Student: Which surface of the target does this binder cover?

Tutor: The target is an SRPBCC domain-containing protein from Pelagibius. The helical, 74-residue minibinder lies across one of its helices and the neighbouring loops and strands, covering a largely nonpolar patch with acidic edges. Structures and outcomes here are all model predictions, so experiments might show something different.

Student: Here is the target sequence: MSEAALSRPVVRLSRKLAASPELVFDAWTDPAMVSQWLIPGEMVMAAIEIDLRVGGRFDFVMKGDEPHPHAGVYKVIDRPKKLAFTWSSSATNHQDTLVTVEIKPLGEGSEMTLTHEGFADDAMAALHNGGWNACLEKFVPFVED

And here is the starting binder: MSLKEKRREIIREIAKEILVLAGMGDASEEFIEELVRKAEKELEGYEASEEQFRNSAGYHVGLPIILYKQRQQQ

Modelled complex:
Amino acid sequence: MSEAALSRPVVRLSRKLAASPELVFDAWTDPAMVSQWLIPGEMVMAAIEIDLRVGGRFDFVMKGDEPHPHAGVYKVIDRPKKLAFTWSSSATNHQDTLVTVEIKPLGEGSEMTLTHEGFADDAMAALHNGGWNACLEKFVPFVED
Amino acid sequence: MSLKEKRREIIREIAKEILVLAGMGDASEEFIEELVRKAEKELEGYEASEEQFRNSAGYHVGLPIILYKQRQQQ
Repeated sequence: MSEAALSRPVVRLSRKLAASPELVFDAWTDPAMVSQWLIPGEMVMAAIEIDLRVGGRFDFVMKGDEPHPHAGVYKVIDRPKKLAFTWSSSATNHQDTLVTVEIKPLGEGSEMTLTHEGFADDAMAALHNGGWNACLEKFVPFVED
Repeated sequence: MSLKEKRREIIREIAKEILVLAGMGDASEEFIEELVRKAEKELEGYEASEEQFRNSAGYHVGLPIILYKQRQQQ
């Protein structure tokens, strides 16, 4: 029996992008860019603050009918190759989870892999899988413009 | 079936799937319909392919399920 069959659920998504690794990284870390794509559906980014340093915090408020605060702490900042940060919200029962974004050159563009782990159960993972896919559908055209 | 009706059914399908994952597979039809109504409102007017809609629906229906489960565990 593999430990993967008994391990905590993980979201892992990849995208090949016609955008440089530097632009892809900056789209994750520049508040003006983040606010354009990190909103599922018809929500809006009602507030955004980023302290971009290892140990620095971010605070995002995504707003539909209600505000949904998200917060985290940067763990790895290795522009343009890797960004890792904790992620907590009501959707994680206010427990820290871990998001890792890895960006590799691919020809003139890049390949980005998002891994989100540390979820307490499969329902939390399913929620975030939907949310990340919805956001990445906005991310791709945003960076490839 | 109209796009609105199709979208409502997609939301309902996803709500039932997430409820099962949350250990709430026996949720009442009334609870399911309230989840559907709320998510439908959040996604009103969303210009999206069916796949994009399913992804957003997963987020919008999943969040209230997670919040409800957390309150039941207090």

Is it fair to say that the variant with Y46D, Q52T and H60F outperforms the starting binder?

Tutor: No, predicted binding is on par, so the start remains the running best. On the binder's third helix, Phe60 reaches target Pro40 and Gly41 as well as Met43, and Thr52 still meets target Glu137. However, Asp46 trades tyrosine's contacts with target Gly41 and Glu42 for a negative charge beside that glutamate. Gains and losses may cancel.

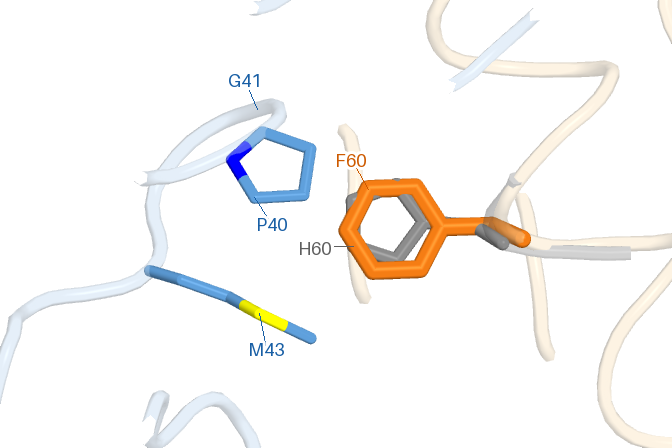
H60F beside target Pro40, Gly41 and Met43, with the old side chain gray, the new one orange and target residues blue. These views use one predicted model apiece and draw its polar contacts as dashes; only those that persist from model to model count as bonds in the text.

Student: How is binding affected by L21F, Y46K and I66A?

Tutor: Very negatively, in the prediction, and no reliable bound arrangement emerges. Binder Ile66 rests against target Ala91, Ala123 and Met124, so alanine may leave a gap. The other mutations also alter contacting side chains, so the cause is uncertain.

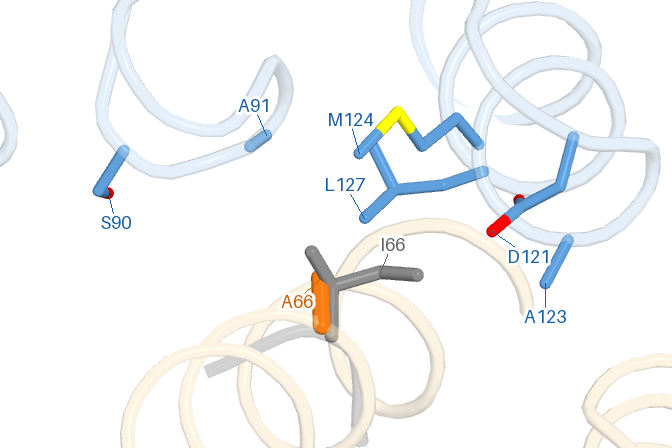
I66A laid onto the earlier design's pose, near target Ala91, Ala123 and Met124.

Student: Is the variant with L21Y, E42Y and N55A predicted to bind more strongly?

Tutor: No, it appears far weaker, and its placement is uncertain. Originally, binder Leu21 touches target Asp122 and Ala123, binder Glu42 hydrogen-bonds to the backbone of target Asp65, and binder Asn55 meets target Asn133 and Ala134. Disturbing any of these could matter.

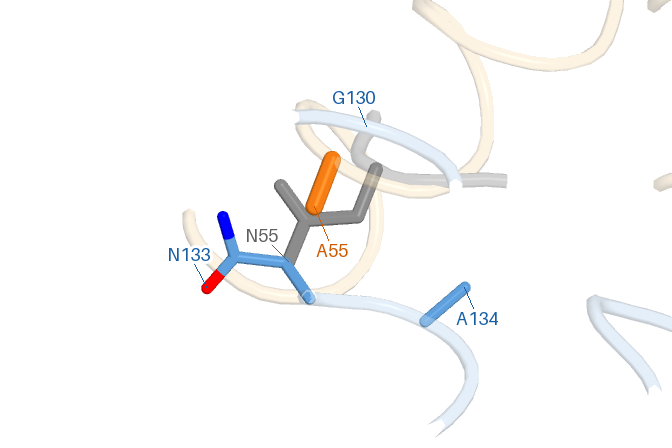
N55A near target Gly130, Asn133 and Ala134.

Student: Briefly, what does A22M do to binding?

Tutor: It is predicted to impair it severely. Ala22, on the binder's first helix, only grazes target Ala123. Methionine may be too large for that space, though there is no dependable complex to show it.

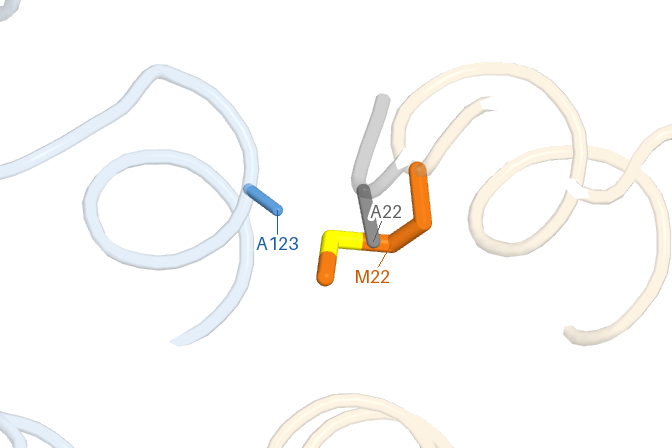
A22M beside target Ala123.

Student: Does the variant with Q52E, Y59H and L63I outperform the running best?

Tutor: No, it is predicted to underperform badly, with no convincing placement. Binder Tyr59 lies against target Pro40, Met43, Leu127 and Gly131, and binder Leu63 against target His68, Ala91 and Leu127. A smaller, more polar ring and a differently branched side chain may spoil this central fit, but neither is tested alone.

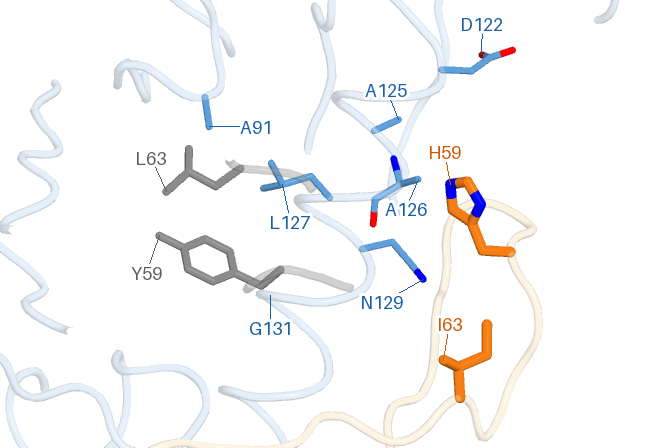
Y59H and L63I laid onto the earlier design's pose, near target Ala91, Leu127 and Gly131.

Student: How does Q70I affect binding?

Tutor: Hardly at all, by prediction, and it isn't kept. Binder Gln70 hydrogen-bonds to the backbone of target Ser90. Isoleucine loses that bond but still touches target Asn93, suggesting the bond is dispensable.

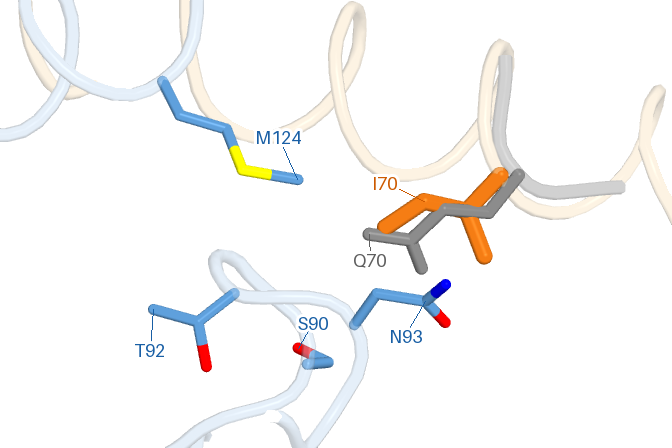
Q70I near target Ser90 and Asn93.

Student: Is the G58Q variant predicted to bind more strongly?

Tutor: Yes, and it becomes the running best. Binder Gly58 scarcely reaches target Leu127, whereas glutamine lies along target Ala126 and Gly130, hydrogen-bonding to Asn129 and the Gly130 backbone. Those gains apparently outweigh contacts lost elsewhere. Replacing glycine may also steady the binder's third helix.

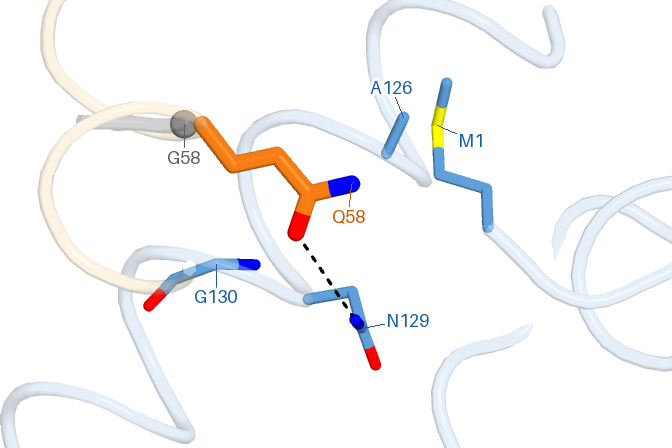
G58Q near target Ala126, Asn129 and Gly130.

Student: What do I18M and H60F do to binding?

Tutor: They improve it in the model, and both carry forward. Binder Ile18 only brushes target Ala123, while methionine reaches Ala126 and Leu127. Binder Phe60 again adds target Pro40 and Gly41. Broader nonpolar contact probably helps, though the credit can't be divided. Meanwhile, binder Gln58 shifts its hydrogen bonding to the backbone of target Ala126.

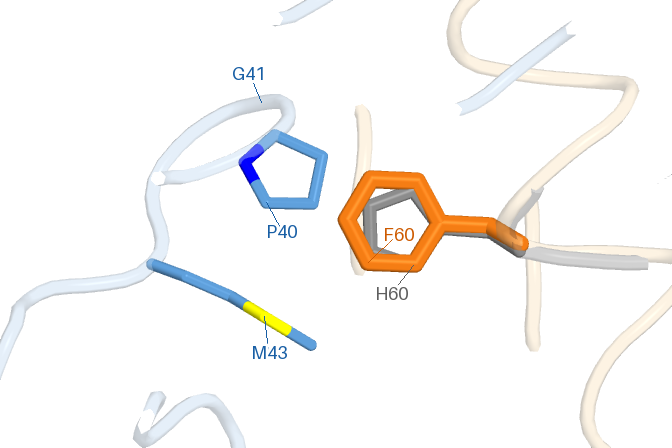
H60F near target Pro40, Gly41 and Met43.

Student: Would you say L21F, E42T and Q73T together beat the running best?

Tutor: No, predicted performance is level, so they are dropped. Binder Phe21 spreads from target Ala123 onto Asp122 and Ala126, and binder Thr42 removes a negative charge near target Asp65. Neither threonine makes lasting contact, and the seemingly helpful changes bring no net gain.

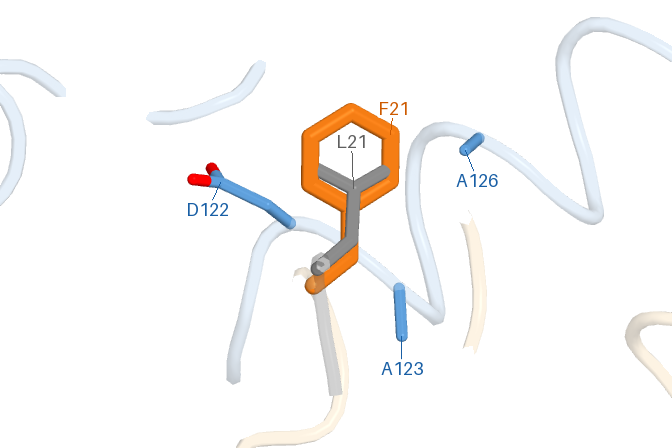
L21F near target Asp122, Ala123 and Ala126.

Student: How is binding affected by K69E?

Tutor: It isn't really, according to the prediction, so lysine stays. Binder Lys69 forms a salt bridge with target Asp121, and glutamate puts like charges together there. Binder Lys41 regains a salt bridge with target Asp65, which might compensate.

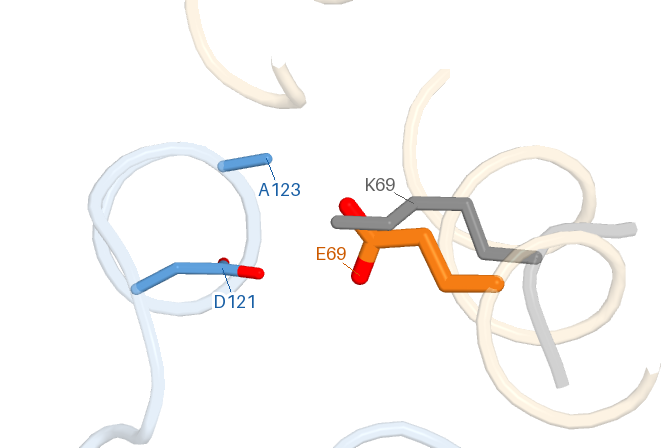
K69E near target Asp121 and Ala123.

Student: Are Q52E, N55Y and I66V predicted to strengthen binding?

Tutor: Yes, and this variant becomes the running best. Binder Tyr55 gives up asparagine's hydrogen bond to target Glu137 but covers Gly130, Asn133 and Ala134, where glycine and alanine leave room for a ring. Binder Val66 keeps target Ala123 and Leu127 while losing Ala91 and Met124, and binder Glu52 sits beside the like-charged target Glu137. Tyrosine is a plausible contributor, but the trial doesn't isolate it.

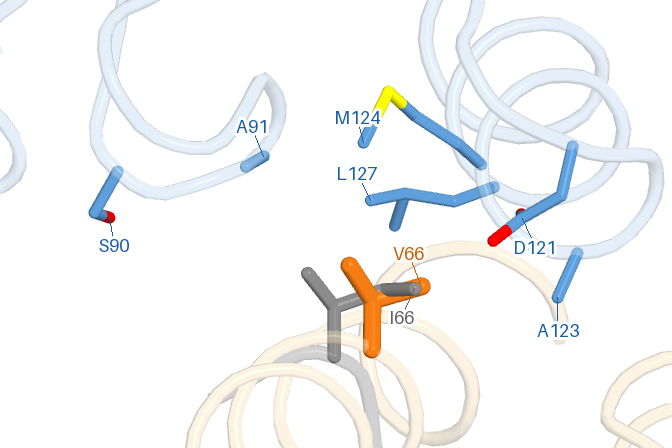
I66V near target Ala91, Ala123, Met124 and Leu127.

Student: In short, what does K69F do?

Tutor: It impairs predicted binding. Phenylalanine loses the salt bridge and hardly reaches target Asp121. Since glutamate is tolerated in the earlier trial, the lost bridge alone is an unlikely explanation. This edge position may simply prefer a polar side chain.

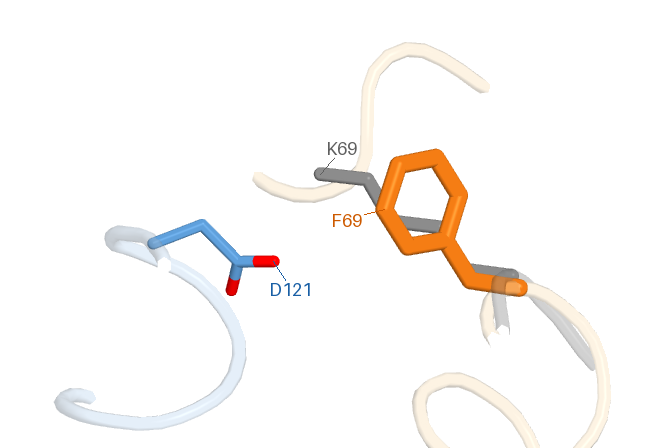
K69F beside target Asp121.

Student: Does the Q70V variant outperform the running best?

Tutor: No, it is predicted to be on par, and glutamine stays. Like isoleucine, valine keeps contact with target Asn93 and gives up the bond to the Ser90 backbone at no evident cost.

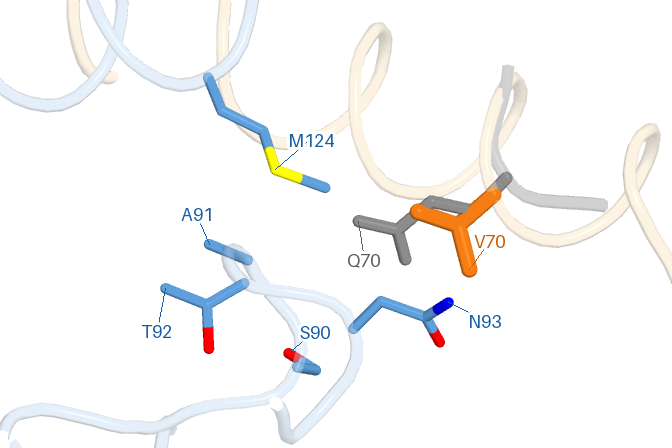
Q70V near target Ser90, Ala91 and Asn93.

Student: How do Y46W and Y59F affect binding?

Tutor: Very negatively, in the model. Yet binder Trp46 still meets target Gly41 and Glu42, and binder Phe59 keeps all of tyrosine's partners, so the contacts don't explain the drop. Either the bulkier loop residue or the missing hydroxyl at position 59 could matter.

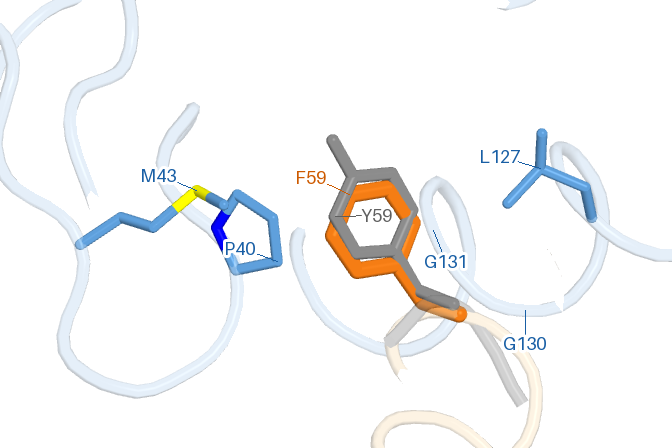
Y59F near target Pro40, Met43, Leu127 and Gly131.

Student: Is the variant with F60H and G62L predicted to bind more strongly?

Tutor: No, it appears far weaker. Binder His60 loses phenylalanine's hold on target Pro40, Gly41 and Met43. Binder Leu62 meets target Ala123 and Leu127 where glycine makes little contact, but binder Met18 and Leu63 lose contacts. Since histidine does reach target Met43 in the starting design, the new leucine may be wedging the helix away.

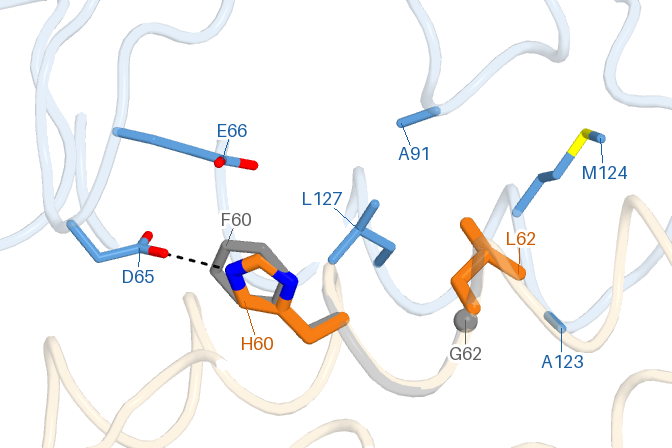
F60H and G62L, with the old binder laid onto the new pose, near target Ala91, Ala123 and Leu127.

Student: What about Y46Q, E52R and L67M?

Tutor: They sharply impair predicted binding. Binder Gln46 only skims target Gly41 and Glu42, against which tyrosine rests. Binder Arg52 touches target Glu137 without forming a salt bridge, and binder Met67 keeps leucine's contact with target Ser90. The lost ring is one possible cause.

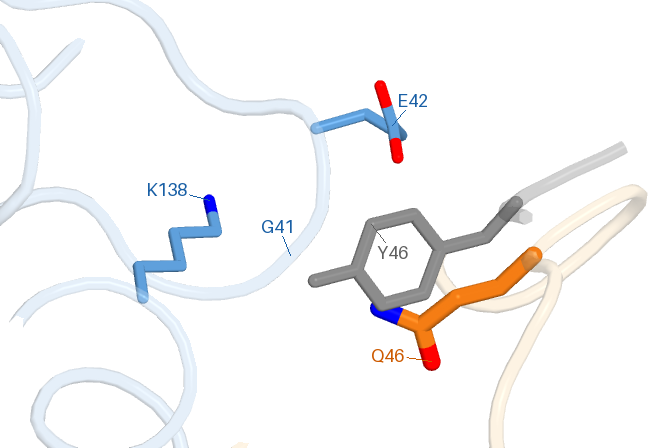
Y46Q near target Gly41, Glu42 and Lys138.

Student: Which design is best overall?

Tutor: The one carrying I18M, Q52E, N55Y, G58Q, H60F and I66V. It is predicted to bind far better than the start, with a confidently modelled interface.

Its sequence is: MSLKEKRREIIREIAKEMLVLAGMGDASEEFIEELVRKAEKELEGYEASEEEFRYSAQYFVGLPIVLYKQRQQQ

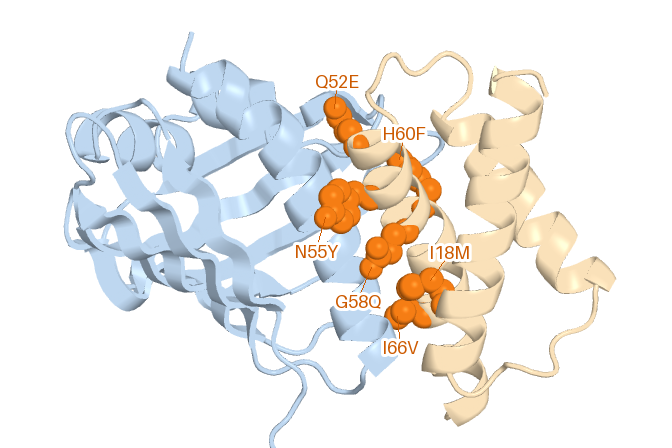
The final complex, with the target pale blue, the binder pale orange and side chains that differ from the start as orange spheres.

Student: So what does this target want from a binder?

Tutor: The predictions favor a helix presenting aromatic and aliphatic side chains to the patch around target Met43 and Leu127. Binder Tyr59, Phe60, Leu63 and Val66 form that core. Alongside it, binder Met18, the hydrogen-bonding Gln58 and the aromatic Tyr55 cover the target helix from Ala126 to Ala134. Of the gains, only G58Q is shown alone.

At the edges, the predictions favor keeping binder Tyr46 and a polar residue at position 69, while position 70 accepts glutamine, isoleucine or valine. They argue against bulk at binder position 22 and, less certainly because the mutations come in combination, against enlarging Gly62, trimming position 66 to alanine or replacing Tyr59.